# A helical minibinder against a cyanobacterial ATP-binding protein

The binder covers a mostly helical surface of an ATP-binding protein from Cyanophyceae, where exposed leucines lie among acidic, basic and polar side chains. It has 71 residues and meets the target with its second and third helices.

Target sequence: MWLMYVVDVKDFEELKKLKTSIQFPSELKALENALGWFDQFKPSYVRQKVWLQCQLALAEGFTNAVRHAHKDLPEEVSIDVEVTLFPQRLELRIWDQGPPFDLEQRLIDLKQEMNPQSGGGRGIAILHKIADHLSYTRTDDNRNCLLIVKCYQELGKRDLKTFCKENVKESRLPIVRPME

Starting binder: SVEERIAEMIEELRRAAREEGREAVEEAFLGLLFVLIELADEEGISDEKIRKLFEKFLRAYLEVLAENDEQ

Folding the sequences together gives this model.
């Protein structure tokens, strides 16, 4: 019975409905395939608006991997995409093989920028706006992982915190703070 | 109308491709998706119509990007 471990408190308290991954070539033409692959996992109870936000996040994250993280890399490098569905939220992970990049510092810099007409930061700002949690971390295998978490319920700032605690309280995922 | 607004935004995507550059095309595409998210909140717009519009926008975007990459 217990040959498989439930070692993550989040997994024990909140069962995943689906976890699946796929690898794509690092080219923008593969984005249509990535979005088509992703769309087949839409739960019927998720509103189309929320799913569209997830599709936007995938499109932006994938484009960032191709255009920015892999800018100076050989075309043969790949992008891994992982979808993990919980009853109340999506976790989308996109791995790239680019150099380290401090997304959190970039977001701080964008908030403090006196010239808001900079075009280079819009993709990151959009991800931060639509995601309930966003992180970009260096992993031990010399890759970067973009993590995008989206709760399925539309919530205001206060309602978001309350909803996530009630509906995903078995999970320890941090709730992304609204823009200040 | 919704159709007129959508047609104008698709033309803006194509104009950005002709007259500006890749960053402007990406910004125009993201603008299209934000409008779709807004429309998805309105009554009378079916989930199926929103899905079809997303596919239309994605194809237009990829066509523009493919044209730039072939150069």
């Amino acid at each position: 019975m217990w040959l498989m471990y439930v070692v993550d408190v989040k997994d024990f308290e909140e069962l995943k409905k689906l976890k699946t991954s796929i690898q794509f070539p690092s080219e923008l033409k593969a984005l249509e395939n990535a979005l088509g692959w992703f769309d087949q996992f839409k739960p019927s109870y998720v509103r189309q608006k929320v799913w569209l936000q997830c599709q936007l996040a995938l499109a932006e994250g994938f484009t960032n991997a191709v255009r920015h993280a892999h800018k100076d890399l050989p075309e043969e490098v790949s992008i891994d995409v992982e979808v993990t569905l919980f009853p109340q939220r999506l976790e989308l992970r996109i791995w790239d093989q680019g150099p380290p990049f401090d997304l959190e510092q970039r977001l701080i810099d964008l908030k403090q920028e006196m010239n808001p007409q900079s075009g280079g930061g819009r993709g990151i700002a959009i991800l931060h706006k639509i995601a309930d949690h966003l992180s970009y971390t260096r992993t031990d295998d010399n890759r970067n992982c973009l993590l995008i978490v989206k709760c399925y319920q539309e919530l205001g700032k206060r309602d978001l915190k309350t909803f996530c605690k009630e509906n995903v309280k078995e999970s320890r995922l941090p709730i992304v703070r609204p823009m200040e | 109308s919704v159709e007129e607004r959508i047609a104008e935004m698709i033309e803006e995507l194509r104009r950005a491709a002709r007259e500006e550059g890749r960053e402007a095309v990406e910004e125009a595409f993201l603008g299209l998706l934000f409008v779709l998210i807004e429309l998805a909140d309105e009554e009378g717009i079916s989930d199926e119509k929103i899905r079809k519009l997303f596919e239309k926008f994605l194809r237009a975007y990829l066509e523009v990007l493919a044209e730039n990459d072939e150069q």

All structures and binding effects here come from computation, not experiment. Each variant is compared with its parent, the best design so far.

## 1. Arg51Phe and Leu58Val

In the binder's third helix, Arg51 grazes the target's Asp39 and Gln48, while Leu58 rests on its Leu35. The variant comes out behind in the prediction. It has no reliable pose, so neither the lost charge nor the smaller hydrophobic side chain can be singled out.

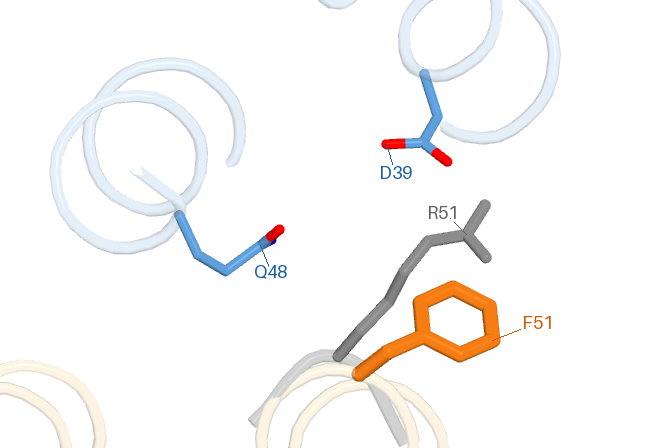
Arg51Phe near the target's Asp39 and Gln48, with the old side chain gray, the new one orange and target residues blue. Each close-up shows one of several predicted models, with close polar atoms joined by dashes; the text follows the consensus of the predictions, so the two can differ.

## 2. Asp47Thr

Asp47, early in the binder's third helix, lies against the target's Gln48. Threonine here is predicted to be severely damaging. The complex cannot be modelled with confidence, so contacts offer no explanation.

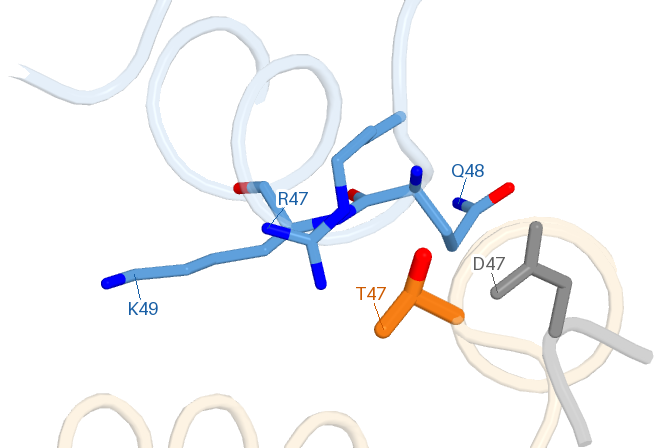
Asp47Thr beside the target's Arg47, Gln48 and Lys49.

## 3. Asp41Thr and Asp47Glu

The binder's Asp41, in the second helix, forms a salt bridge with the target's Lys49, and Asp47 touches the target's Gln48. The modelled interaction gets much weaker. Again no dependable pose emerges. Threonine cannot make that salt bridge, but the longer glutamate may share the blame.

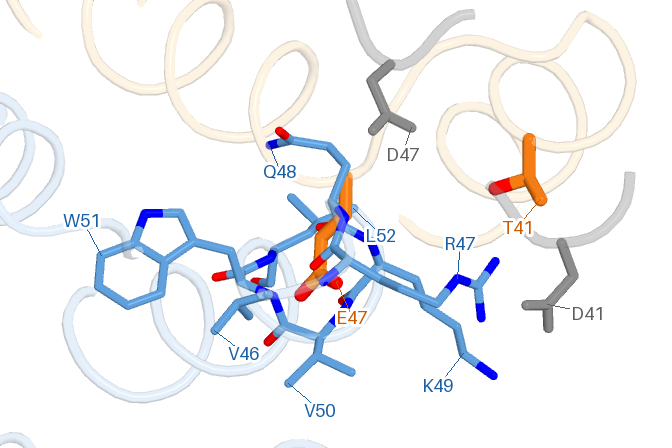
Asp41Thr and Asp47Glu near the target's Arg47, Gln48 and Lys49.

## 4. Leu58Phe and Leu62Lys

Along the binder's third helix, Leu58 contacts the target's Leu35 and Leu62 its Glu32. The modelled interface improves greatly, and this variant becomes the parent. Phe58 spans both target residues, while Lys62 stays against Glu32. The ring probably covers more surface, and lysine should suit an acidic neighbour better than leucine, though the two effects cannot be separated. The target's Arg67 also switches salt-bridge partner from the binder's Glu26 to Glu27.

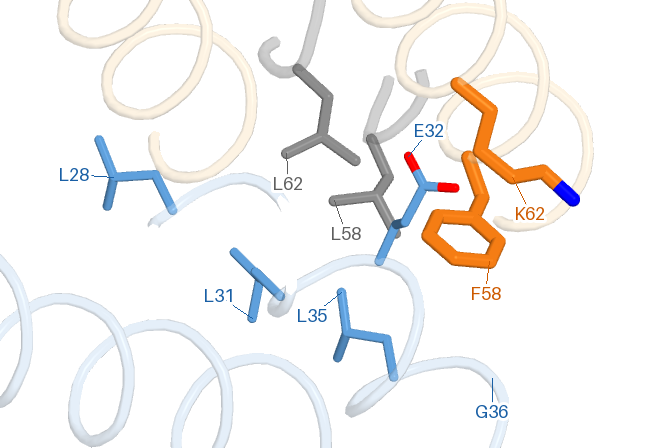
Leu58Phe and Leu62Lys with the target's Glu32, Leu35 and Gly36.

## 5. Leu30Phe and Ala40Glu

In the binder's second helix, Leu30 sits on the target's Ala59, Glu60 and Thr63, and Ala40 on its Lys49. This variant is expected to be a far weaker binder. Phe30 additionally reaches the target's Leu56, and Glu40 touches Lys49 without forming a salt bridge. Either larger side chain might crowd the interface, but the contacts do not explain the drop.

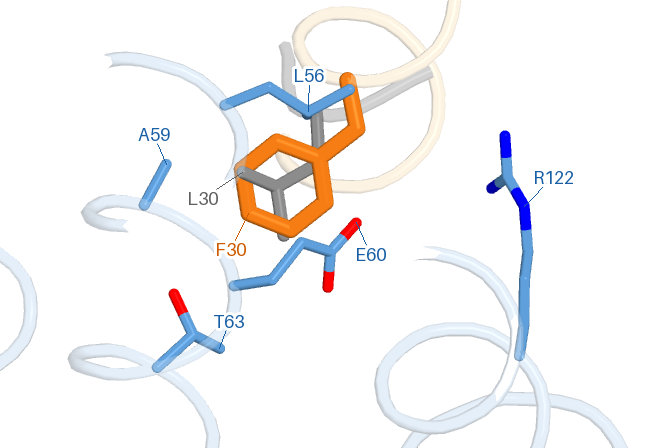
Leu30Phe among the target's Leu56, Ala59, Glu60 and Thr63.

## 6. Phe58His

The binder's Phe58 lies across the target's Glu32 and Leu35. With histidine, the modelled interaction gets weaker. His58 hydrogen-bonds to Glu32 but leaves Leu35, suggesting that the polar contact does not repay the lost hydrophobic packing in this parent.

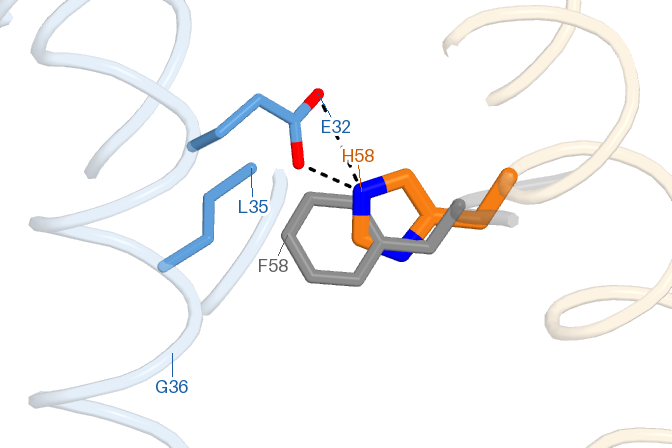
Phe58His by the target's Glu32, Leu35 and Gly36.

## 7. Leu30Lys

The binder's Leu30 touches the target's Ala59, Thr63 and acidic Glu60. Lysine is predicted to be advantageous and is carried forward. Lys30 lies along the target's Leu56 and Ala59 and forms a salt bridge with Glu60. It probably works because its hydrocarbon stem preserves packing while its tip pairs with a charge that leucine could only cover.

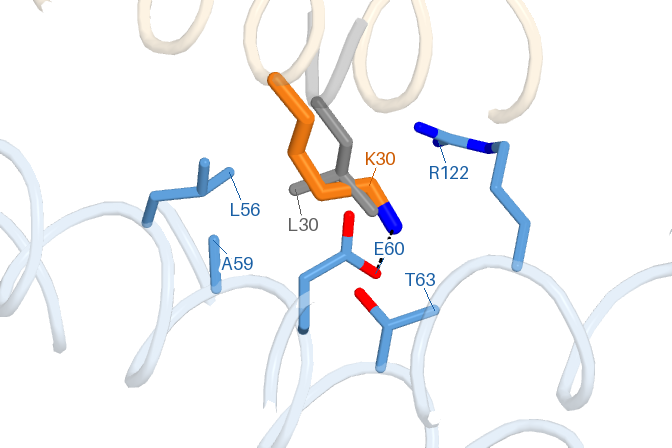
Leu30Lys with the target's Leu56, Ala59 and Glu60.

## 8. Arg22Tyr and Glu26Asp

Early in the binder's second helix, Arg22 contacts the target's Leu28 and Lys29, and Glu26 its Leu31. The modelled interface deteriorates sharply. Tyr22 lies against the target's Leu28 and Arg67, while Asp26 only brushes Thr63 and Arg67. Farther off, the binder's Arg51 loses a salt bridge to the target's Asp39, so the disturbance may extend beyond either mutation.

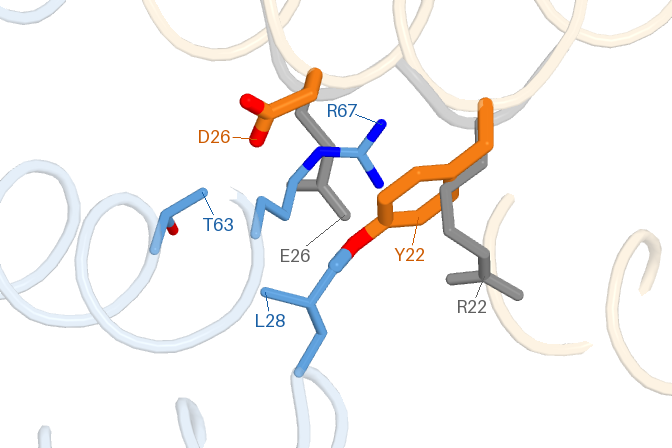
Arg22Tyr and Glu26Asp near the target's Leu28, Thr63 and Arg67.

## 9. Glu26Trp and Ile37Met

The binder's Glu26 touches the target's Leu31, while Ile37 nestles among its Lys49, Leu52, Gln53 and Leu56. The pair comes out far behind in the prediction. The binder shifts, Trp26 meets the target's Leu28, and Met37 keeps only Gln53 and Leu56. Branched isoleucine may fill this site better, although the bulky tryptophan could also drive the shift.

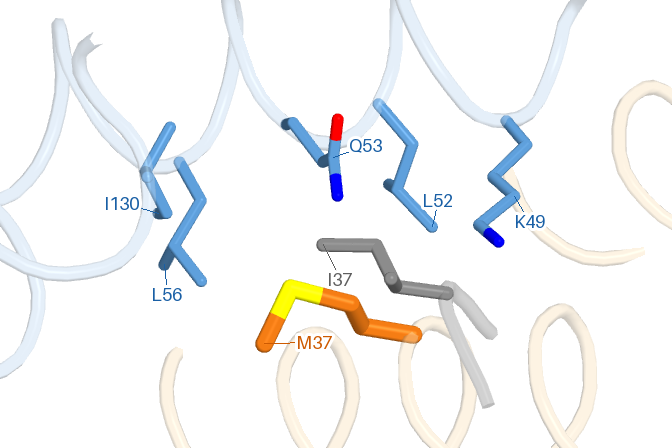
Ile37Met among the target's Lys49, Leu52, Gln53 and Leu56.

## 10. Phe54Tyr and Phe58Asn

In this parent, the binder's Phe54 rests on the target's Asp39 and Leu52, and Phe58 on its Leu35 and Gly36. The mutations are predicted to be tolerated, with no clear gain, so the parent stays. Tyr54 keeps Leu52 and hydrogen-bonds to the target's Gln55, while Asn58 makes no lasting contact. The new bond may offset the lost packing; in this combination, a ring at 58 is dispensable.

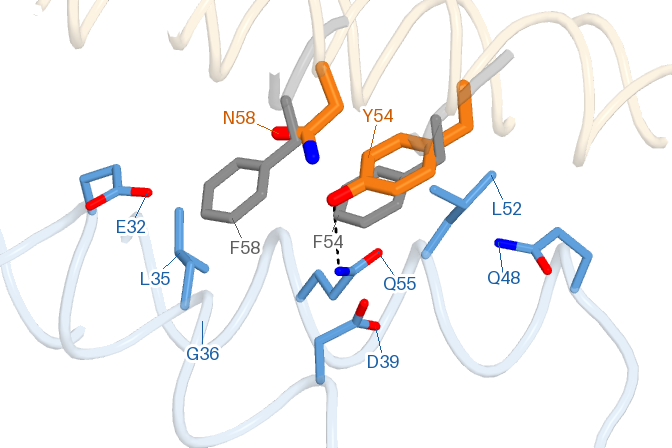
Phe54Tyr and Phe58Asn with the target's Leu35, Leu52 and Gln55.

## 11. Glu23Met and Asp47Thr

The binder's Glu23, in the second helix, touches the target's Leu28. Asp47 contacts the target's Arg47 and Gln48, hydrogen-bonding to the latter's backbone. The modelled interaction becomes much weaker. The pose moves, with Met23 on the target's Arg67 and Thr47 against Lys49 and hydrogen-bonded to Gln48. Threonine is a likely contributor, given its effect alone in variant 2.

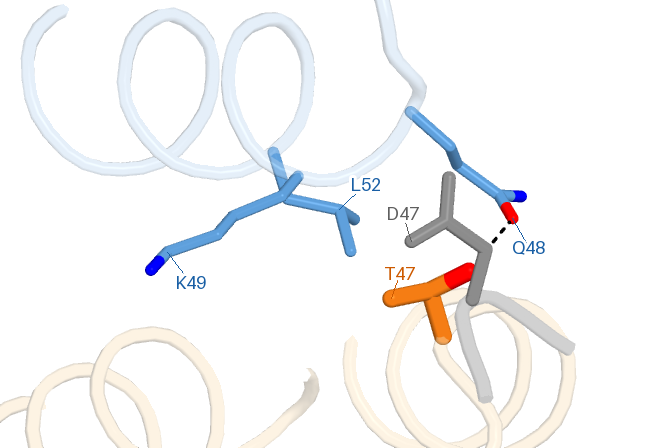
Asp47Thr beside the target's Gln48, Lys49 and Leu52.

## 12. Glu23Trp and Asp41Thr

The binder's Glu23 lies on the target's Leu28, and Asp41 pairs with its Lys49. Together these mutations are predicted to be highly damaging, and no trustworthy pose results. Both variants containing Asp41Thr fare badly, hinting that the salt bridge matters, but neither isolates it.

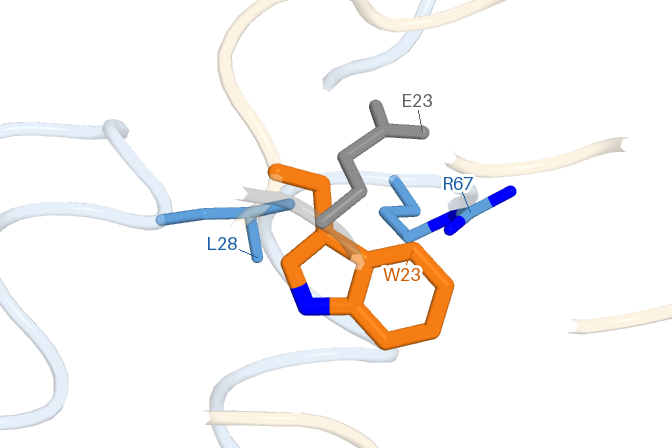
Glu23Trp near the target's Leu28 and Arg67.

## 13. Asp47His and Lys62Arg

The binder's Asp47 engages the target's Arg47 and Gln48, while Lys62 lies against its Glu32. The prediction is essentially level, and the parent is retained. His47 only skims Gln48, but Arg62 forms a salt bridge with Glu32, possibly compensating. Aspartate is thus not indispensable at 47, and threonine's problem may be its branched shape.

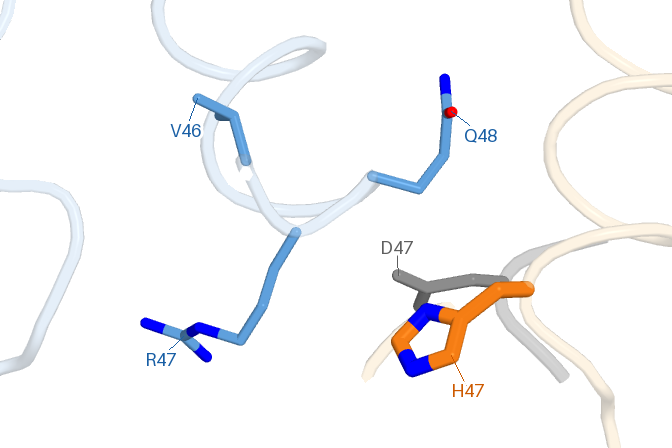
Asp47His beside the target's Val46, Arg47 and Gln48.

## 14. Glu26Thr and Leu65Met

The binder's Glu26 contacts the target's Leu31, and Leu65, late in the third helix, its Glu32. This variant is expected to be a stronger binder and becomes the parent. Thr26 makes only glancing contact with the target's Leu28, Leu31 and Thr63, while Met65 settles on its Lys29. Flexible methionine may fit lysine's stem well, but the contacts do not clearly account for the gain.

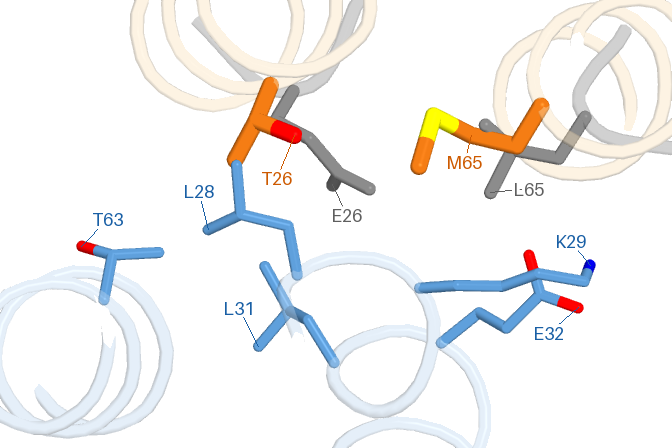
Glu26Thr and Leu65Met with the target's Leu28, Lys29, Leu31 and Glu32.

## 15. Phe34Tyr

Phe34, midway along the binder's second helix, rests on the target's Leu56. With tyrosine, the modelled interaction is about as strong, and phenylalanine stays. Tyr34 keeps Leu56 and adds a hydrogen bond to the target's Lys129, which perhaps only replaces bonds to water.

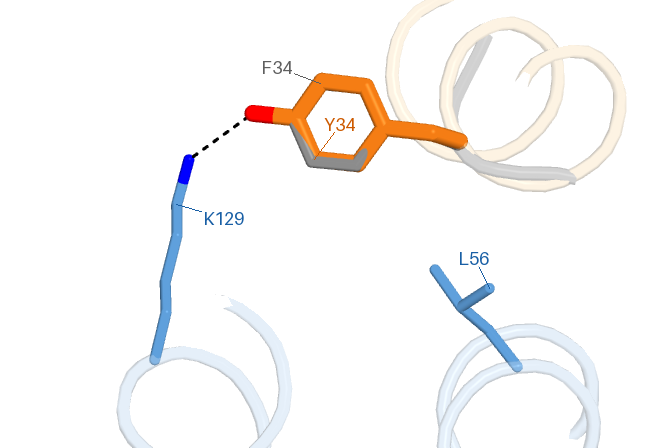
Phe34Tyr with the target's Leu56 and Lys129.

## 16. Ser1Gly and Gly31Glu

Neither the binder's N-terminal Ser1 nor Gly31, in its second helix, holds a consistent target contact. The pair is predicted to be neutral and is not kept. Gly1 remains free, and Glu31 forms a salt bridge with the target's Arg122. That arginine already pairs with the binder's Glu27, so a second partner may add little.

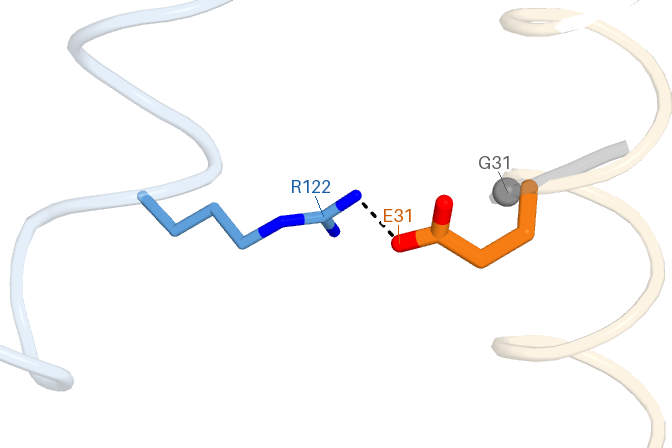
Gly31Glu beside the target's Arg122.

## What the target wants from a binder

The best design is variant 14, carrying Glu26Thr, Leu30Lys, Leu58Phe, Leu62Lys and Leu65Met. Its interface is modelled with confidence, and it is expected to bind much more strongly than the starting design.

Final binder: SVEERIAEMIEELRRAAREEGREAVTEAFKGLLFVLIELADEEGISDEKIRKLFEKFFRAYKEVMAENDEQ

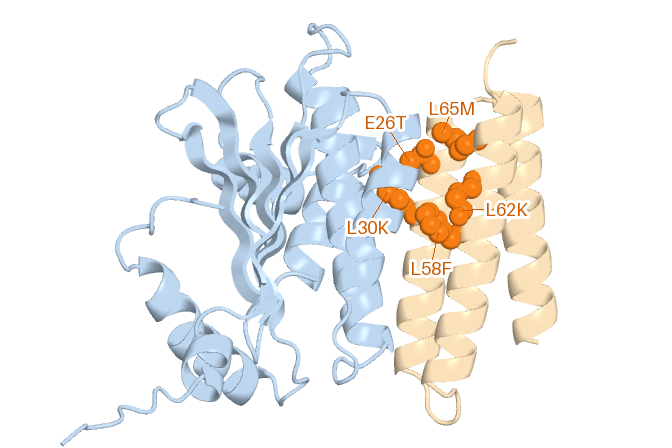
The final complex, with the target pale blue, the binder pale orange and side chains that differ from the start as orange spheres.

The predictions favor a hydrophobic centre. The binder's Leu33, Phe34, Leu36, Ile37, Ile50 and Phe54 cover the target's Leu52 and Leu56, while Phe29 and Phe58 cover its Leu35. Tyrosine is tolerated at 34, and at 54 alongside Asn58.

Around this centre, they favor complementary charges. Lysine at binder position 30, facing the target's Glu60, is the clearest single gain. Lysine or arginine at 62 suits the target's Glu32, and the binder's Arg51 pairs with its Asp39. The binder's Glu23 and Glu27 meet the target's Arg67, with Glu27 also reaching Arg122, while its Asp41, Asp47 and Asp69 pair with the target's Lys49, Arg47 and Lys29, respectively. Thr26 and Met65 are favored as a pair.

The predictions argue against threonine at 47 and a lone change to histidine at 58. Bulky rings at 22, 23, 26 or 30, and threonine at 41, also warrant caution, though each appears only alongside another mutation. An extra hydrogen bond or salt bridge does not by itself ensure stronger predicted binding.